User: How does a small protein grip an exposed strand where greasy and charged side chains sit side by side? The target is interleukin-17 from Strongyloidea, and the binder is a 63-residue minibinder.

Target: MRFLNLLAILLLHWQQFLCSAKIHRQRHLHKPHRLCTEPPTLRDDLAAWMRESLEGIGGEVDEDWTPPSSEPAICSKSPRAEGDTTVMQRAMCPWESRVSFDETREPKMISEAVCLCRRSRGATGAFCLPIKREVPVLRRVSCDTETGHWRYERASLSITVGCHSVLPRTQRATSLSRHYRKHSDDAV

Starting binder: MDYDYKLEGPQKDLTDEERDEIQEKIKAEYKDELSELELAVLDELRKRYPDHIIIPVKKDDYQ

Folding the sequences together gives this model.
């Protein structure tokens, strides 16, 4: 009785050998970028790039920014200035802080401002636009298989650092309407 | 990644225990929506900004 039990044992050992060989072969063929590690010089390389770069001394307003479709409740409230109010409670164009994570960038976590309101609070006629600045970063480009380290290259990233109140541009039609209203007022 | 992280604070009116309780509720609420990496980033931000409440937000809501 039962050479089938011996066959089952041999098939199980055969399947174990095949699984082991397949796993081993897959590990060699799947030496993916995930096996690369961060170079030990990464922080020093970023610090050097930051020292060598021309930091954006001032921000640049992003006139092409499109506000979100809905606004938080703070946008309909007047700014407050009494007592020990925070900067955001006094802000004409409030913003919130958001952190993004990018595994392929150094630094991996970057904090940005997000403009909350389309229109400036408390004063009428002004819009809120983000202030952007270029900051130096390192970006991951390849895995160096000889060292086992990720290779990084110098780059820059545009980040929002604040939210600025600006007047809308005067359009030709708007300018003409104001001109006619002024003449009409004078004639009366 | 599909999420950024809103930093609410500093939350001066909350105790450390109250902030931790709120953060655990947030983590539980988003556990099925966030990837393993996104949850790890949330935990790291809790360490980095202990006085804040960290709220996951989908990208493209405020870009």
């Amino acid at each position: 009785m039962r050479f089938l039990n011996l066959l089952a044992i041999l098939l199980l050992h055969w399947q174990q050998f095949l699984c082991s060989a397949k796993i081993h072969r897959q590990r060699h063929l799947h030496k993916p970028h995930r096996l690369c590690t961060e170079p030990p010089t990464l922080r020093d390389d970023l610090a050097a790039w930051m020292r060598e770069s021309l930091e954006g001394i001032g921000g640049e307003v992003d006139e092409d920014w499109t506000p979100p479709s809905s606004e938080p409740a703070i946008c309909s409230k007047s700014p407050r200035a009494e007592g020990d109010t925070t900067v955001m409670q006094r802000a004409m164009c409030p913003w919130e802080s958001r952190v993004s994570f990018d595994e392929t960038r150094e630094p991996k976590m970057i904090s940005e401002a997000v403009c909350l309101c389309r229109r400036s609070r408390g004063a009428t006629g002004a819009f809120c636009l983000p202030i952007k600045r270029e900051v130096p970063v390192l970006r991951r480009v390849s895995c160096d298989t000889e060292t086992g380290h990720w290779r990084y290259e110098r780059a820059s990233l545009s980040i929002t650092v604040g939210c600025h109140s600006v007047l809308p541009r005067t359009q030709r039609a708007t300018s003409l309407s104001r001109h006619y209203r002024k003449h009409s007022d004078d004639a009366v | 990644m599909d999420y950024d992280y809103k930093l609410e604070g500093p939350q001066k009116d909350l105790t450390d225990e109250e902030r931790d309780e709120i953060q655990e509720k947030i983590k539980a609420e988003y556990k099925d929506e966030l990837s393993e990496l996104e949850l790890a980033v949330l935990d790291e931000l809790r360490k980095r900004y202990p006085d804040h409440i960290i709220i996951p937000v989908k990208k493209d809501d405020y870009q």

Expert: It has to satisfy backbone hydrogen bonds, cover hydrophobic surface and accommodate nearby charges. Initially, binder Tyr5 and Leu7 pair through their backbones with target Val99 and Ser97, while Lys6 forms a salt bridge with target Glu96. The binder's second helix covers Val99, Phe101 and Met109, and its Val57 and Tyr62 lie against target Arg98. All structures and binding effects here come from a prediction model, not from laboratory measurement.

Each candidate is compared with the template, the best design so far. Edits are always in the binder, and every residue mentioned with a number above 63 is the target's.

User: What does M1E+L7V+V41L do?

Expert: Predicted affinity decreases sharply, and no reliable pose emerges. In the template, Met1 and Val41 touch target Phe101, and Leu7 rests on Ser97 and Val99. A shorter valine could cover less of the strand, and glutamate is a poor partner for an aromatic face, but the edits' effects cannot be separated.

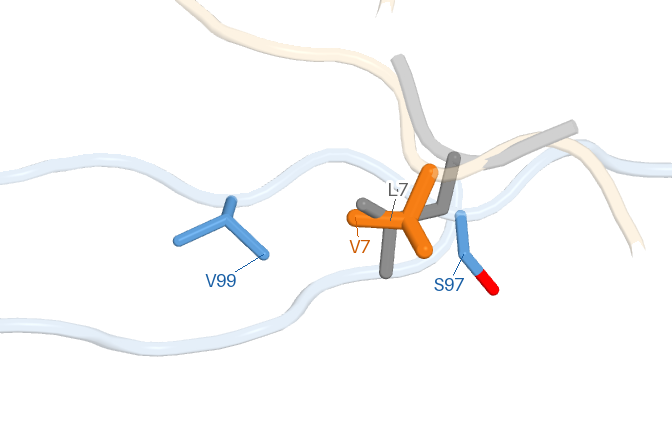
L7V overlaid on the earlier pose near Ser97 and Val99, with the old side chain gray, the new one orange and target residues blue. Each close-up shows one of several predicted models, with close polar atoms joined by dashes; the text follows the consensus of the predictions, so the two can differ.

User: And Y62R, in the binder's tail?

Expert: The modelled interaction gets stronger, and this candidate becomes the template. Tyr62 lies against target Pro68, Arg98 and Val114, whereas arginine keeps only Val114. The binder shifts, bringing Val41 onto Met109. The benefit may come from that repositioning, since the arginine itself gains no partner.

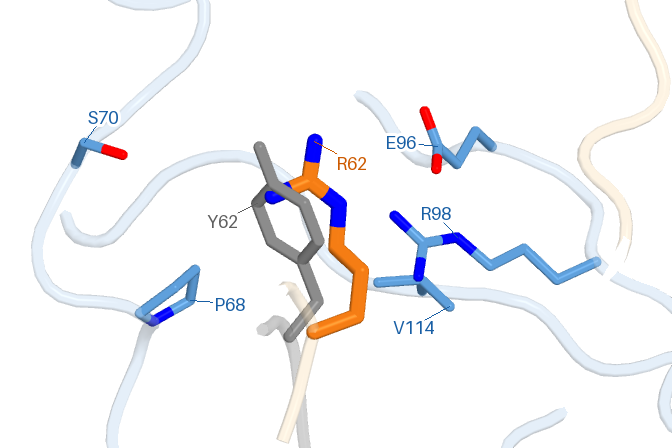
Y62R with target Pro68, Arg98 and Val114.

User: What about Y5F+L7P+V41E?

Expert: It is predicted to be severely damaging, with no dependable placement of the binder. Proline lacks the amide hydrogen that Leu7 can offer in pairing with target Ser97, making it a plausible cause. However, Tyr5 also loses its hydroxyl, and a charge replaces Val41 beside hydrophobic Phe101 and Met109.

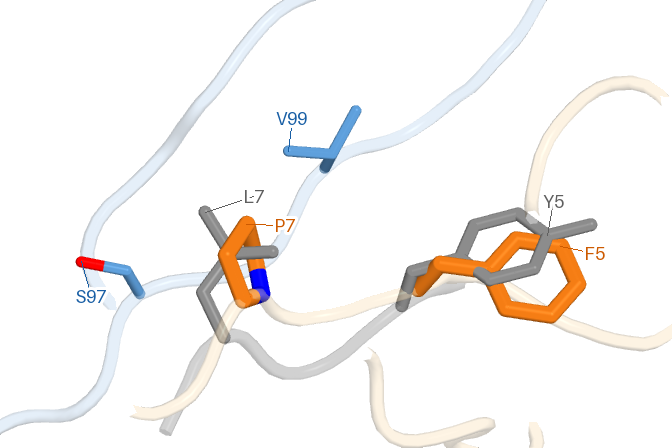
L7P and Y5F overlaid on the earlier pose, with target Ser97 and Val99.

User: How does M1S+K6S+K58N fare?

Expert: It is predicted to bind far more weakly, and its pose is unresolved. Serine cannot reproduce Lys6's salt bridge to target Glu96, and offers little of the surface Met1 puts against Phe101. Lys58 only grazes Arg98. Losing the charge pair may matter, though it is not tested alone.

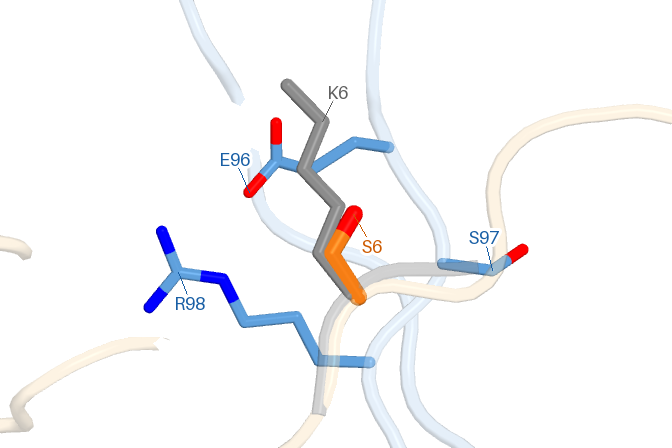
K6S overlaid on the earlier pose beside target Glu96, Ser97 and Arg98.

User: What happens with V41E+R62H+Q63L?

Expert: Predicted affinity decreases. Glu41 still meets target Phe101 but gives up Met109. His62 exchanges the Val114 contact for a glancing one with Pro68, and Leu63 brushes Trp65 and Val114 instead of Thr66. As the binder moves, Tyr5 and Leu45 reach Phe101, while Leu37 leaves it and Glu44 leaves Met109. The new packing apparently fails to repay the losses.

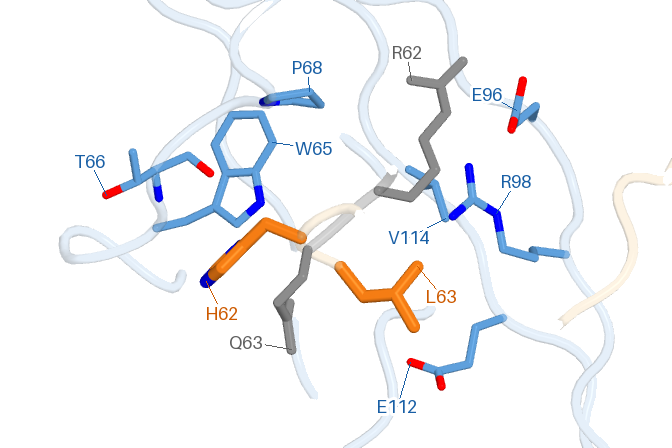
R62H and Q63L with target Trp65, Thr66, Pro68 and Val114.

User: And V57Q alone?

Expert: The modelled interaction gets weaker. Val57, on the binder's second strand, sits against target Arg98, which glutamine hardly reaches. Asp4 picks up Arg98, but Val41 loses Met109. Arginine has a hydrocarbon stem beneath its charged tip, and a compact nonpolar neighbour probably suits it better than a flexible amide.

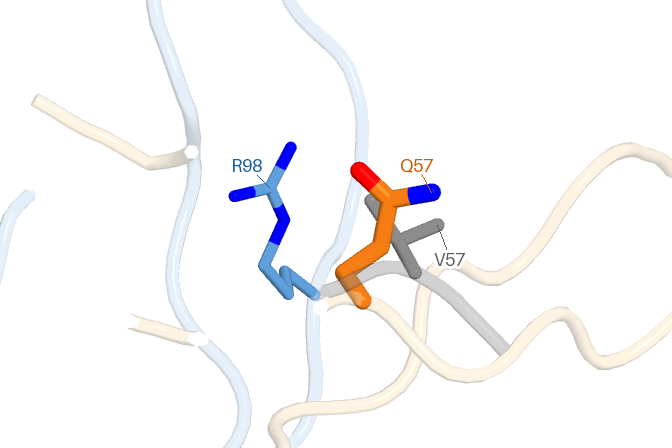
V57Q beside target Arg98.

User: What comes of Y5W+V57D+K58E?

Expert: Predicted affinity falls steeply, leaving no trustworthy pose. Acids near target Arg98 might look complementary, but aspartate removes Val57's nonpolar surface and is a poor strand former. Tryptophan also adds bulk where Tyr5 meets Val99. Either could contribute, as could the charge reversal at position 58.

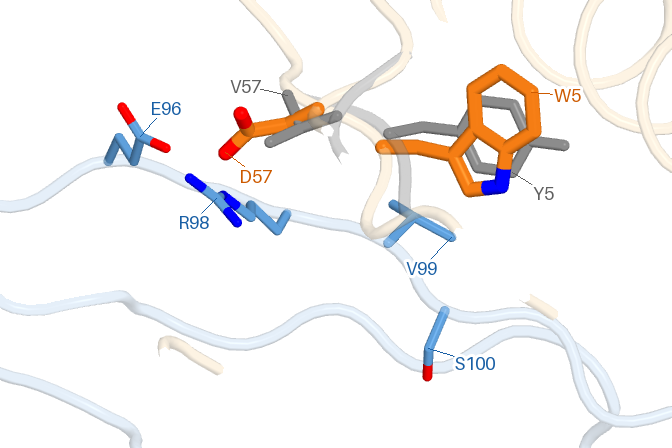
Y5W and V57D overlaid on the earlier pose, with target Arg98 and Val99.

User: What does Y5H do by itself?

Expert: This edit is predicted to be highly damaging, and the binder finds no convincing position. Tyr5 both pairs with target Val99's backbone and packs against that residue. Histidine has the same backbone groups, so the likely problem is its smaller, more polar ring on a hydrophobic surface.

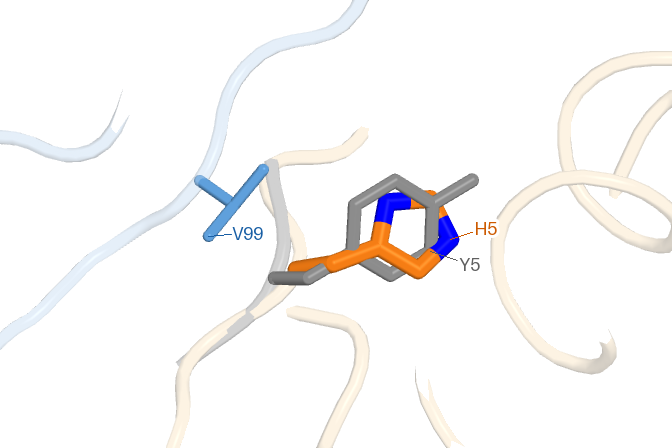
Y5H overlaid on the earlier pose next to target Val99.

User: How about K6T+E8K+V41H?

Expert: The candidate is predicted to bind more tightly, and all three edits pass into the template. Thr6 stays against target Glu96, while the salt bridge moves to Lys8, where glutamate had no steady contact. His41 keeps Phe101 and hydrogen-bonds to Glu103 in place of touching Met109.

In the shifted pose, Asp4 meets Arg98, Tyr5 reaches Phe101, Leu37 moves from Phe101 to Glu103, and Glu44 leaves Met109. Histidine seems suited to a boundary between aromatic and acidic residues, although the credit belongs to the set.

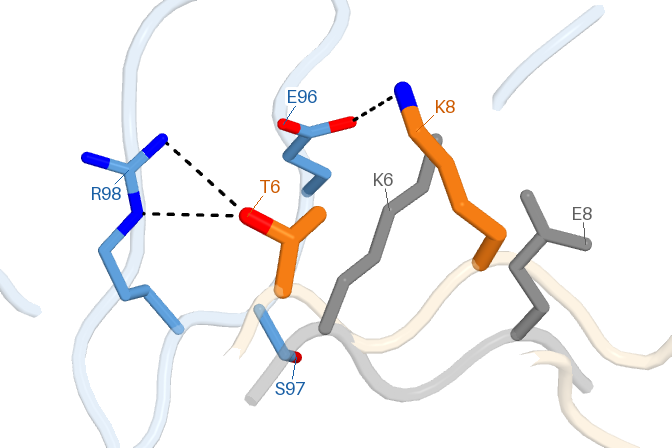
K6T and E8K with target Glu96, Ser97 and Arg98.

User: What about L42F+D43E+L45A, all in the second helix?

Expert: The combination is predicted to be advantageous and is carried forward as the template. Positions 42 and 43 have no steady target contact before or after. Leu45 touches target Val99 and Phe101, and alanine keeps only Phe101. The binder resettles, with Tyr5 on Val99, Glu44 on Phe101 and Thr6 hydrogen-bonded to Glu96. The smaller side chain may make room for this, though the other edits could act through the binder's fold.

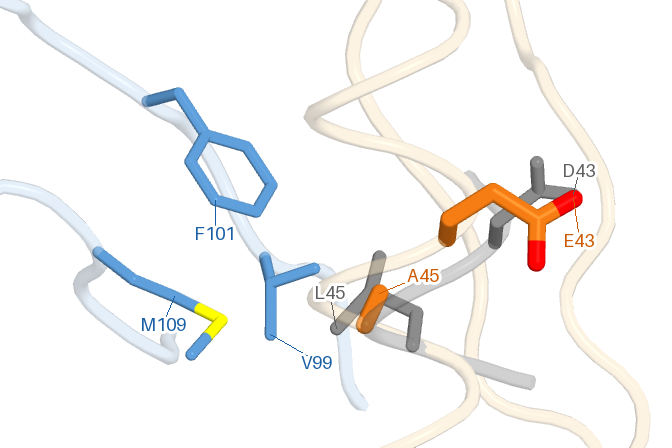
L45A and D43E with target Val99, Phe101 and Met109.

User: And L37I+A45I+V57I?

Expert: The modelled interaction gets much weaker. Ile45 reaches target Val99 as well as Phe101, but binder Tyr5 and Tyr49 both lose Val99, and Thr6 loses its hydrogen bond to Glu96. Ile37 lets go of Glu103, while Ile57 keeps Arg98. One reading is that bulk at position 45 displaces more useful contacts than it supplies.

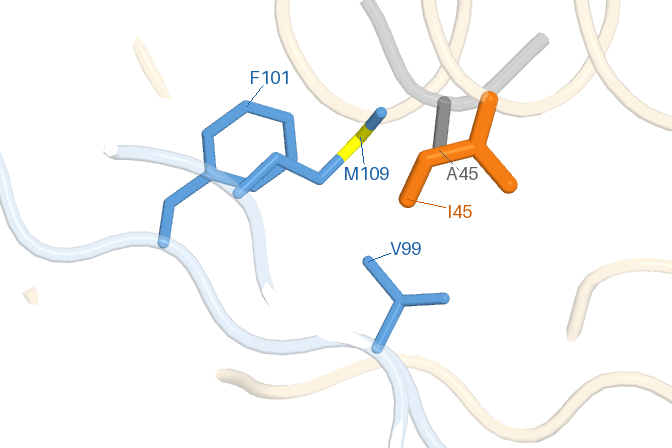
A45I with target Val99, Phe101 and Met109.

User: What is the result of M1L+L7Y+E44Y?

Expert: Predicted affinity decreases greatly, and no pose can be trusted. Met1 has no steady contact in this template, but Leu7 lies on target Ser97 and Val99, and Glu44 on Phe101. Tyrosine could crowd either spot; without a pose, that remains conjecture.

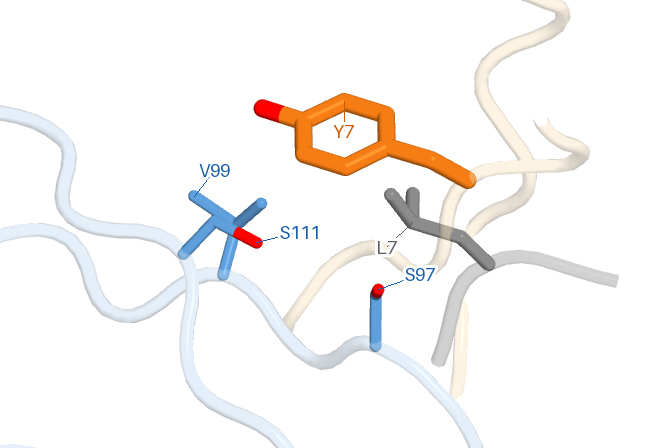
L7Y overlaid on the earlier pose near target Ser97, Val99 and Ser111.

User: How does D4H+Y5H+E44Q compare?

Expert: It is predicted to bind much more weakly. His5 keeps the backbone bond to target Val99 but loses tyrosine's packing on Val99 and Phe101. His4 hydrogen-bonds to Arg98 while leaving Ser100, and Gln44 stays on Phe101. The binder slides, so Tyr49 gains Met109 and Ser111, including a backbone hydrogen bond to the latter, while Thr6 and Lys8 both lose Glu96. As with Y5H alone, this suggests position 5 must supply more than backbone pairing.

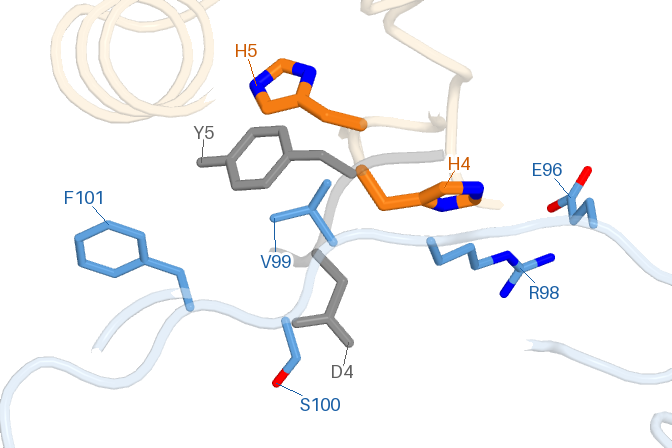
Y5H and D4H with target Arg98, Val99, Ser100 and Phe101.

User: What about D4N+L37V+E44S?

Expert: The modelled interaction weakens. Asn4 keeps target Ser100 but loses Arg98, perhaps because it lacks aspartate's negative charge. The shorter Val37 no longer reaches Glu103, while Ser44 still touches Phe101. A new hydrogen bond from Thr6 to Arg98 apparently does not compensate.

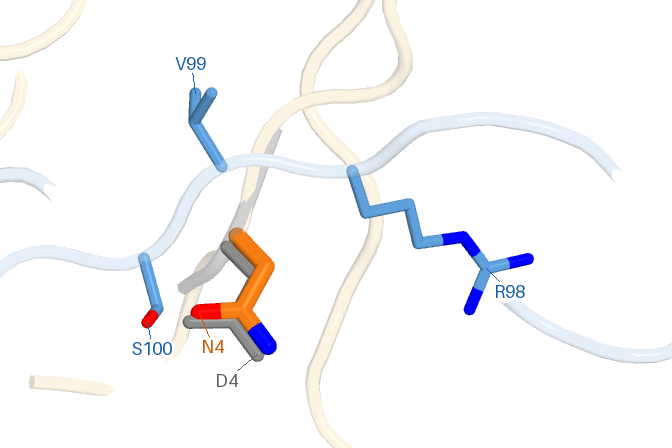
D4N with target Arg98, Val99 and Ser100.

User: And Y5E+E44I+Q63F?

Expert: These edits are predicted to be strongly damaging, with no credible pose. Glutamate replaces the Tyr5 ring that covers target Val99 and Phe101, which fits the concern about polarity there. Yet position 44 also borders Phe101 and could contribute. Gln63 has no steady contact to lose.

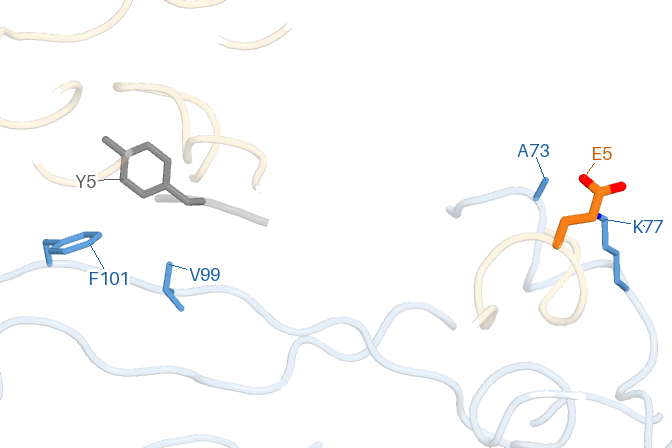
Y5E overlaid on the earlier pose, with target Val99 and Phe101.

User: Which design is best overall?

Expert: The one carrying K6T+E8K+V41H+L42F+D43E+L45A+Y62R. It is predicted to bind far more tightly than the starting design, and its interface is modelled with confidence.

Final binder: MDYDYTLKGPQKDLTDEERDEIQEKIKAEYKDELSELELAHFEEARKRYPDHIIIPVKKDDRQ

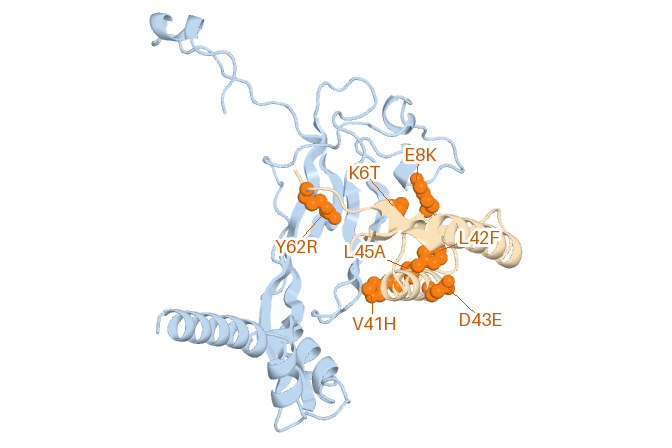
The final complex, with the target pale blue, the binder pale orange and side chains that differ from the start as orange spheres.

User: What does this target want from a binder?

Expert: The predictions favor a strand paired with target Ser97 and Val99, with binder Leu7 covering both and Tyr5's large ring on Val99 and Phe101. Around it, they favor Thr6 hydrogen-bonding to Glu96, positive Lys8 pairing with that same acid, and acidic Asp4 and compact, nonpolar Val57 beside Arg98.

On the helix, they favor His41 spanning Phe101 and Glu103, Leu37 reaching Glu103, and a small Ala45 alongside Glu44 at Phe101. Arg48 and Tyr49 complete the cover over Met109 and Val99. In the tail, arginine is preferred to tyrosine at position 62, possibly through an indirect effect.

The clearest things to avoid are histidine at position 5 and glutamine at 57, each tested alone. With less certainty, because the edits come in groups, the predictions disfavor replacing Leu7, putting a charge at 5, adding bulk at 45, or leaving target Glu96 without a positive partner.